Student: The target is 6-carboxy-5,6,7,8-tetrahydropterin synthase from Clostridia, and the binder is a 63-residue minibinder.

Target sequence: MKIGKVGISKVFTFDSAHHLNDYQGKCKNIHGHTYKLEVTLKGIPDKKGFVIDFHDLDDIIENQVLSKIDHKYLNELFDFNPTCEMLGLWLWDEILKKISDLDLSLEKLVLWETPTSYITIDKKDME

Starting binder: METIPAKSAKEALDLAKEKAKELGVDKLEKIPGSGGDSTMYLVKNYIFFVTKVKKMLIIFPRQ

Predicted starting complex, target first:
């Protein structure tokens, strides 16, 4: 059997509140969302057949990244306007940092702000 | 931030009402939001998260 790289994906949710400034800087009312985050990593399976154990992935994403924003008022945490796009870029950078010592690549991130509205980030667009 | 566990989603909401009354707020004002497992309320300087799945009340300040 040839052993190549395999992509793995997992979906997570978190709840956050924010207000957004419009293009003129006017503050909008506070809104809350349940976000859905899909993370895709790629790597070579180890001797036991794992790219990464899903429990280790859960620990990285939930306990080391999402814990910083879950049940938070995002405007208190960030200097940027916390749009879905900007939150997605922040998540990309944070996840990349947490996996930097692992032999894995971050390939794709999808972040839903509502059940029907989402953004995507692909590795090719981040260099 | 304060996290208060509950036995049910109903108890978590009852705890939120109780905490709001301690702050002088008799009626919870729901923050508009899209679907999910939590309902958020604005109570003076605080945001109250009442979660259905985790069965807890989470309280944190707003600026």
């Amino acid at each position: 059997m040839k052993i190549g790289k395999v992509g793995i994906s997992k979906v997570f949710t978190f709840d956050s509140a924010h207000h957004l400034n419009d293009y003129q800087g006017k503050c909008k009312n506070i809104h809350g969302h349940t976000y859905k985050l899909e993370v895709t990593l790629k790597g070579i399976p180890d001797k036991k057949g794992f790219v990464i154990d899903f429990h280790d992935l859960d620990d990285i994403i939930e306990n080391q990244v999402l814990s910083k924003i879950d049940h938070k008022y995002l405007n208190e945490l960030f200097d940027f306007n916390p749009t879905c796009e900007m939150l997605g870029l922040w998540l990309w950078d944070e996840i990349l940092k947490k996996i930097s010592d692992l032999d894995l690549s971050l390939e794709k991130l999808v972040l839903w702000e509502t059940p029907t509205s989402y953004i995507t980030i692909d590795k090719k667009d981040m260099e | 931030m304060e996290t208060i566990p509950a036995k049910s989603a109903k108890e978590a909401l009852d705890l939120a009402k109780e905490k709001a009354k301690e702050l002088g707020v008799d009626k919870l004002e729901k923050i508009p939001g899209s679907g999910g497992d939590s309902t958020m309320y604005l109570v003076k300087n605080y945001i109250f998260f009442v979660t259905k799945v985790k069965k807890m009340l989470i309280i944190f300040p707003r600026q």

Which site are we looking at?

Tutor: It spans target strand residues T13, D15 to A17 and H31 to T34, loop residues I30 and D70 to Y73, and E76 on a helix. All structures and binding effects here come from computation, not measurement.

Student: If we make I31F/S34N in the binder, do we lose affinity?

Tutor: Yes, predicted affinity falls. Both loop side chains grow, but neither the start nor this variant has a reliable placement on the target, so contacts cannot say why.

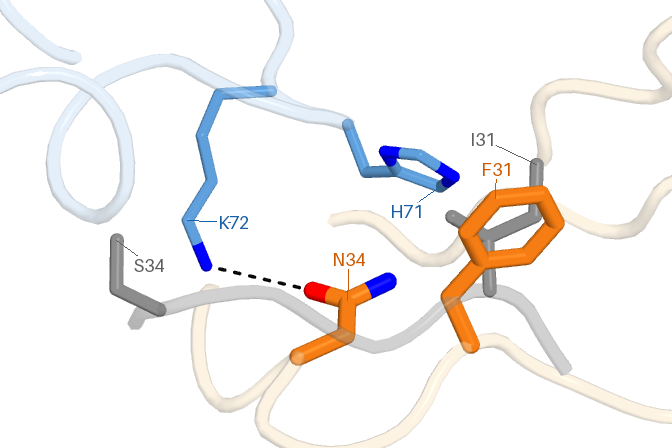
I31F/S34N near target H71 and K72, with the old binder laid onto the new pose; old side chains are gray, new ones orange and target residues blue. In every panel, a dashed line is a polar contact in that particular model; the discussion ignores those that don't recur across predictions.

Student: Is binding worse or better with P32N/T51Q?

Tutor: Worse than the start, as modelled. A loop loses its rigid proline and strand 3 gains a longer polar side chain, with the pose still uncertain.

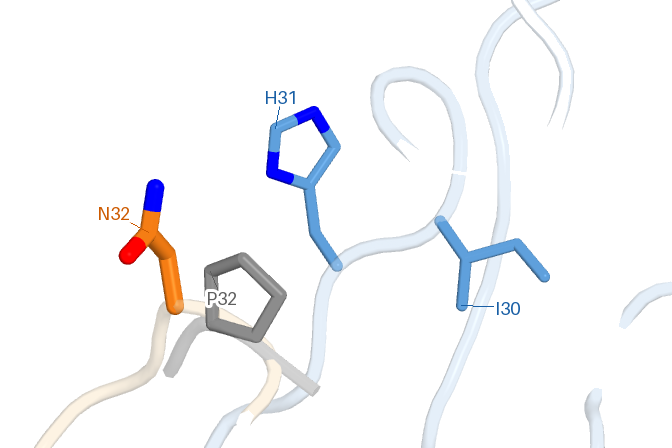
P32N beside target I30 and H31.

Student: Does F60D improve binding?

Tutor: No, it's predicted to be roughly neutral. Trading a ring for an acid on strand 4 is chemically drastic, but there is no dependable interface to interpret. The start remains the running best.

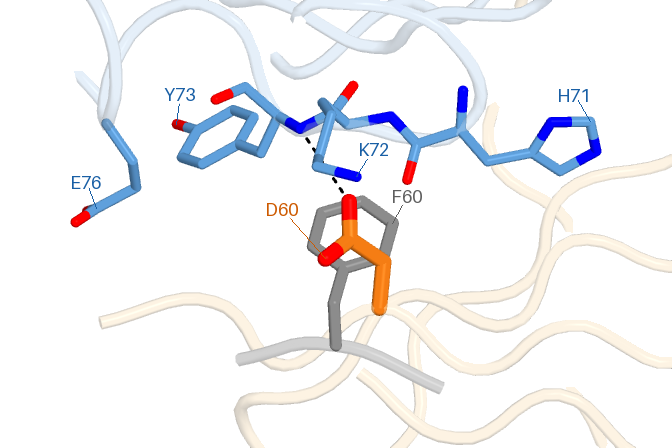
F60D with target H71, K72, Y73 and E76.

Student: Does F49Y cost us affinity?

Tutor: Yes, computed affinity drops. It adds only a hydroxyl to a ring on strand 3, and the unsettled pose leaves the loss unexplained.

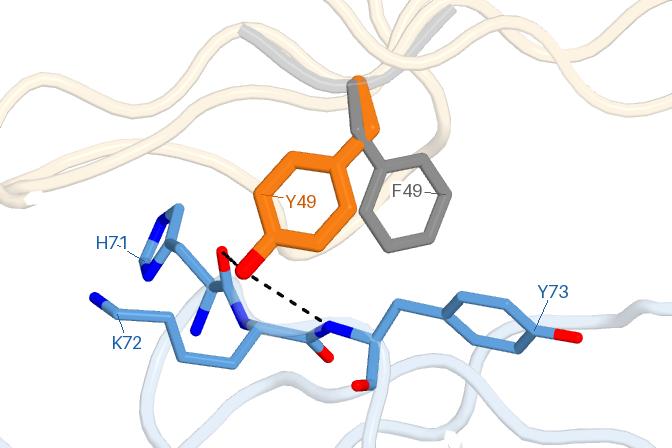
F49Y near target H71, K72 and Y73, with the old binder laid onto the new pose.

Student: Is binding worse or better with I47R/R62M?

Tutor: It's predicted to be worse. Strand 3 gains a positive charge and a loop near the chain's end loses one, again without a trustworthy pose.

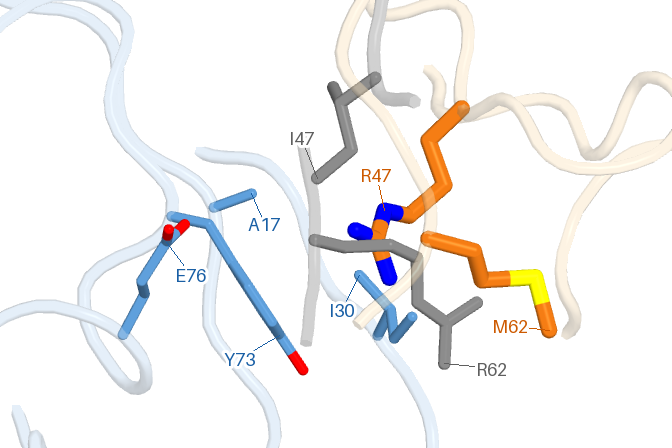
I47R/R62M with target A17, I30, Y73 and E76.

Student: Does F49V/F60Y improve binding?

Tutor: No, modelled binding weakens. Strand 3 loses a ring while strand 4 gains a hydroxyl. The placement is doubtful, and we cannot separate the two effects.

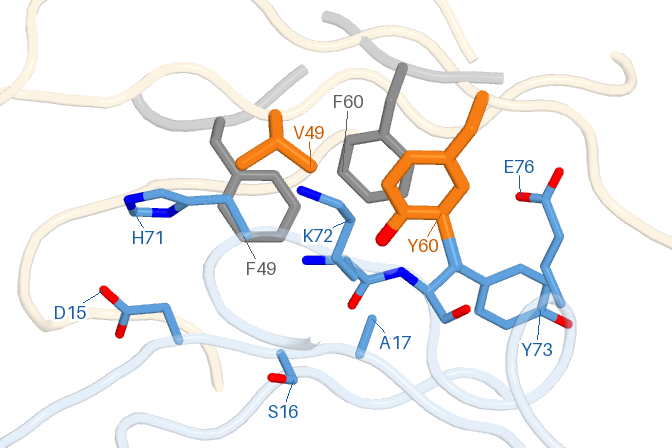
F49V/F60Y with target D15, S16, A17, H71, K72, Y73 and E76.

Student: If we make G35S/F49Y, do we lose affinity?

Tutor: Yes, expected affinity falls, as with F49Y alone. Also replacing a flexible loop glycine with serine does not settle the pose.

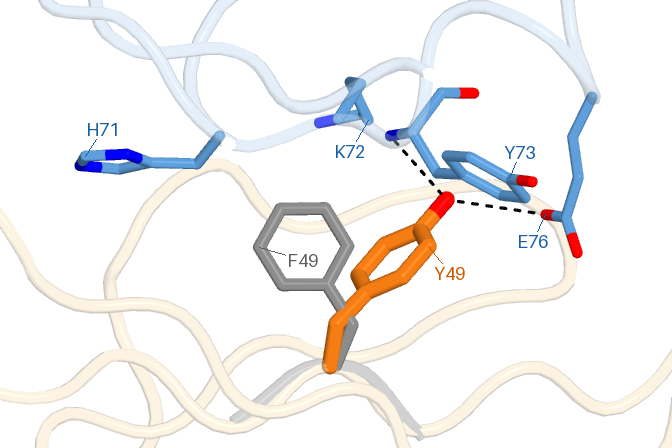
F49Y near target H71, K72, Y73 and E76, with the old binder laid onto the new pose.

Student: Is I47T/F49V worse or better?

Tutor: Worse, by prediction. Both substitutions trim hydrophobic surface from strand 3, though no reliable contacts link that to the loss. We still keep the start.

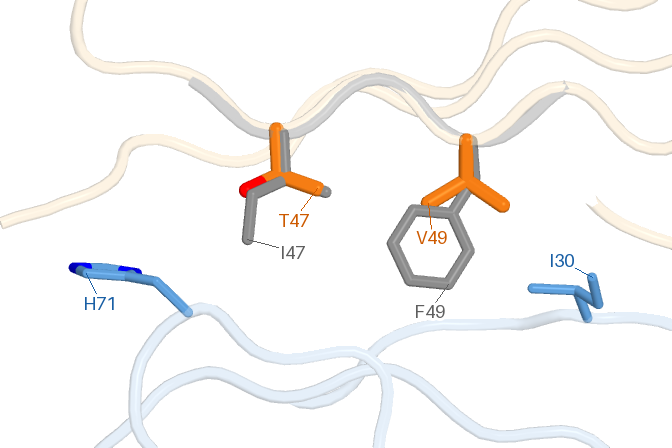
I47T/F49V near target I30 and H71, with the old binder laid onto the new pose.

Student: Does M1Q/I58V improve binding?

Tutor: Yes, predicted binding improves greatly, and the binder now has a well-defined pose. Its Q1, in the opening loop, hydrogen-bonds to target K72 and rests against it, while its V58 on strand 4 meets target H71. Glutamine's amide may suit that lysine better than methionine does, and the smaller valine may let the sheet sit closer, but neither substitution is tested alone. Both go into the running best.

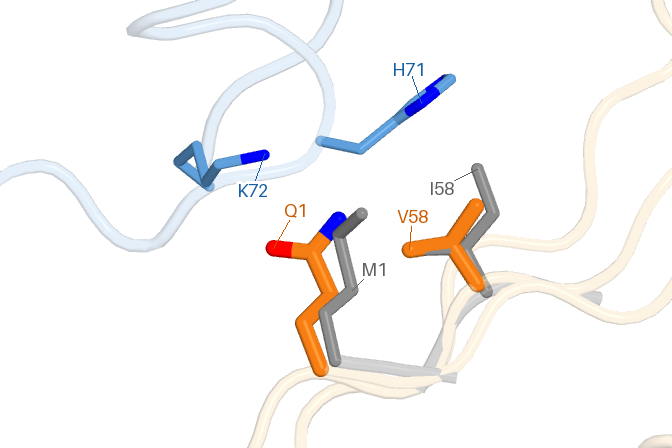
M1Q/I58V with target H71 and K72.

Student: If we add I47R/R62L, do we lose affinity?

Tutor: Yes, computed affinity falls sharply. In the running best, binder I47 lies against target Y73, and binder R62 against target I30 and Y73. The variant can no longer be placed reliably. A charge at position 47 may disrupt that hydrophobic packing, though R62L could share the blame.

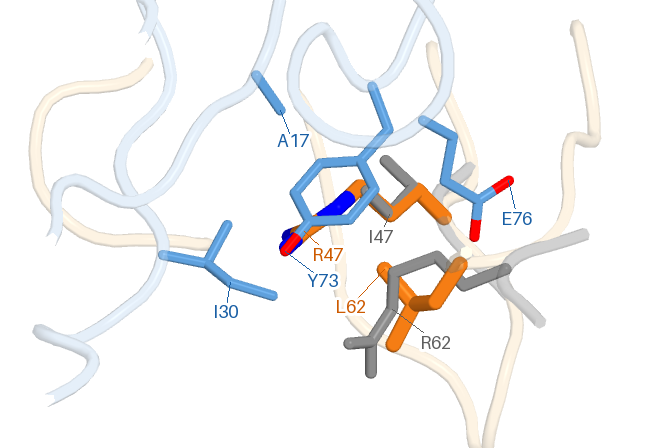
I47R/R62L near target A17, I30, Y73 and E76, with the variant laid onto the earlier design's pose.

Student: Is binding worse or better with R62L alone?

Tutor: Worse in the model, though less so than with the pair. Leucine still touches target Y73 but misses I30, suggesting that arginine's reach matters. Elsewhere, binder D37 loses its hydrogen bonds to target T13 and T34, and its packing against T34.

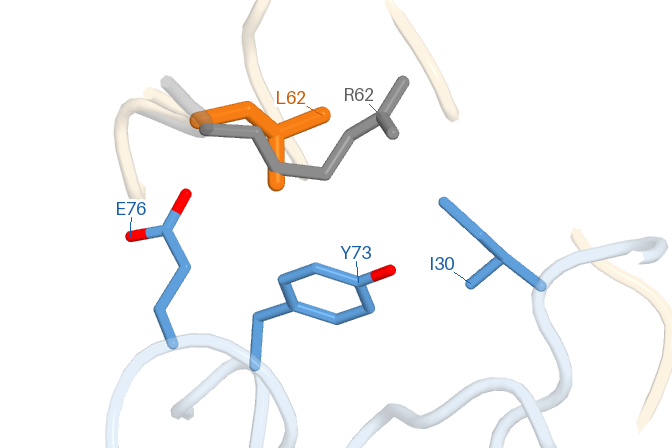
R62L with target I30, Y73 and E76.

Student: Does R62E improve binding?

Tutor: No, it makes predicted binding worse. Glutamate likewise keeps target Y73 and loses I30. Binder T51 gains a hydrogen bond to target H71, but binder Q63 loses its backbone hydrogen bond to target E76. The shorter reach may hurt, as may an acid near E76.

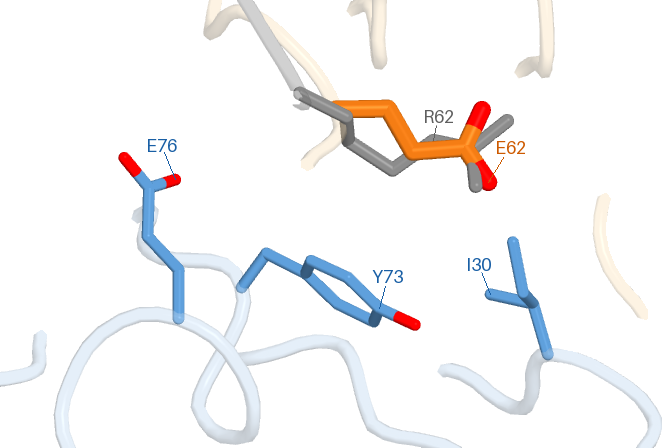
R62E with target I30, Y73 and E76.

Student: If we make F60Y, do we lose affinity?

Tutor: No, we gain a great deal of predicted affinity. Binder F60 sits against target K72, Y73 and E76. Tyrosine preserves the packing with K72 and Y73 and adds a hydrogen bond to E76, while binder I47 picks up target I30. A hydroxyl donating to a carboxylate plausibly explains the gain. The earlier loss with F49V/F60Y may reflect F49V or the absence of M1Q/I58V. F60Y joins the running best.

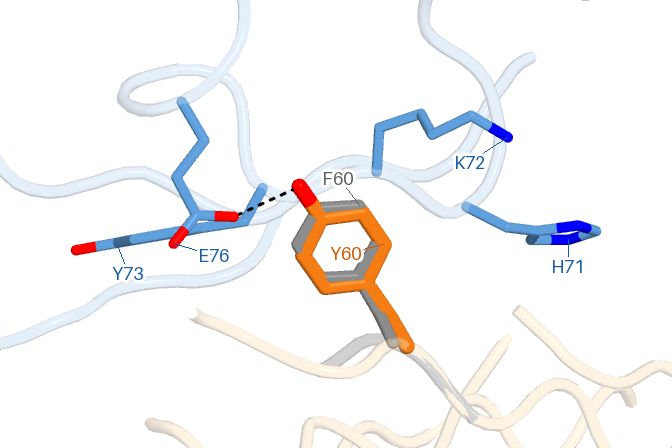
F60Y with target H71, K72, Y73 and E76.

Student: On this background, is R62L worse or better?

Tutor: Again predicted to be worse. Here both arginine and leucine contact only target Y73, but binder I47 loses its contact with target I30. Arginine may therefore also support the packing around it.

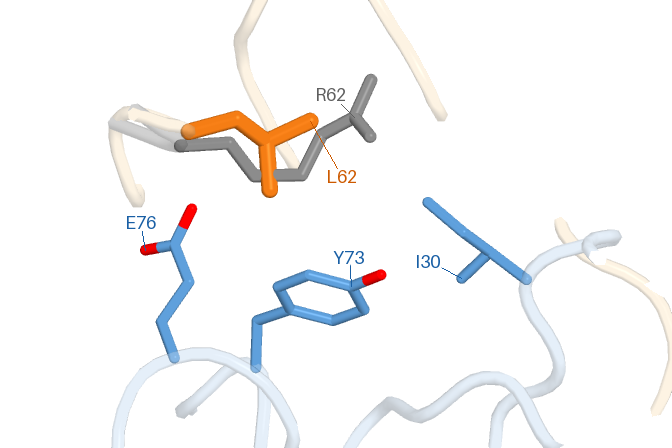
R62L beside target I30, Y73 and E76.

Student: Does M40Y improve binding?

Tutor: No, modelled binding gets worse. Binder M40, on strand 2, nestles against target D15, S16, G32 and H33. Tyrosine gives up S16 but hydrogen-bonds to D15, T34 and the backbone of H33 and T34. Binder S34 also gains hydrogen bonds to target H33, T34 and E113, while binder D37 loses those to target T13 and T34, along with its close approach to the like-charged D15. The bulky ring may displace that binder loop, so extra hydrogen bonds need not mean a better fit. M40 stays.

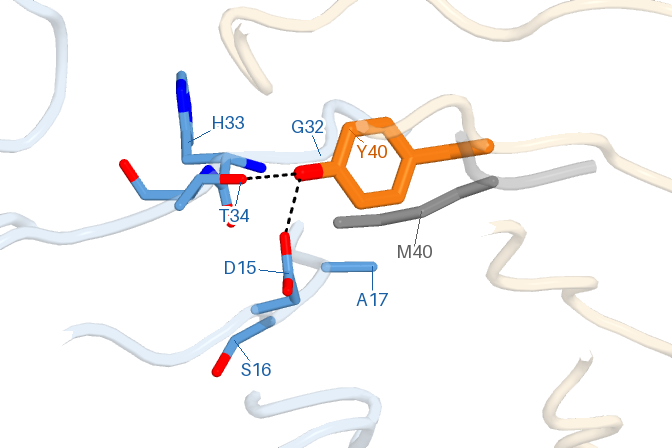
M40Y with target D15, S16, A17, G32, H33 and T34.

Student: If we make T51D, do we lose affinity?

Tutor: No, we're predicted to gain it. Binder T51, on strand 3, only grazes target H71, whereas aspartate hydrogen-bonds to it. Binder S34 also gains packing against target G32, and binder F49 against target S16. Together these apparently outweigh bringing a negative charge close to target D15. T51D is carried forward.

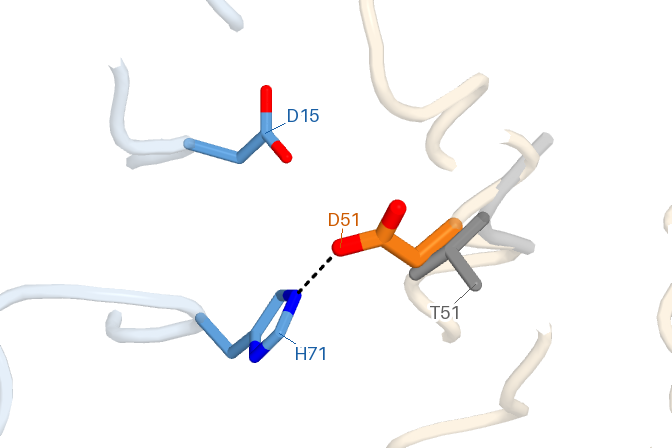
T51D with target D15 and H71.

Student: Which design is best overall?

Tutor: The one carrying M1Q/T51D/I58V/F60Y. It has a confidently modelled interface and is predicted to bind far better than the start.

Final binder: QETIPAKSAKEALDLAKEKAKELGVDKLEKIPGSGGDSTMYLVKNYIFFVDKVKKMLVIYPRQ

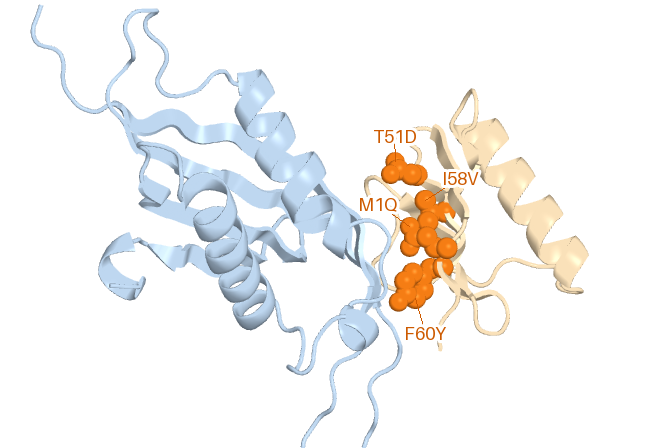
The final complex, with the target pale blue, the binder pale orange and side chains that differ from the start as orange spheres.

Student: So what does this target want from a binder?

Tutor: The predictions favor packing combined with well-placed hydrogen bonds along target D70 to E76. On the binder, that means tyrosine at 60 for target E76, aspartate at 51 for H71, and glutamine at 1 with valine at 58, supported only as a pair, for K72 and H71. They also favor a long arginine at 62 by target I30 and Y73, and flexible methionine at 40 by D15, S16, G32 and H33.

Binder I47 and F49 supply hydrophobic packing, though 47 is only changed in pairs and 49 only in uncertain poses. Binder P32 and S34 make backbone hydrogen bonds with target G32. Binder D37 and S38 hydrogen-bond to target T13 and D15, and binder K54 forms a salt bridge with target D70, but no variant replaces these three.

The predictions argue against leucine or glutamate at 62, tyrosine at 40 and, less certainly, replacing I47 or F49.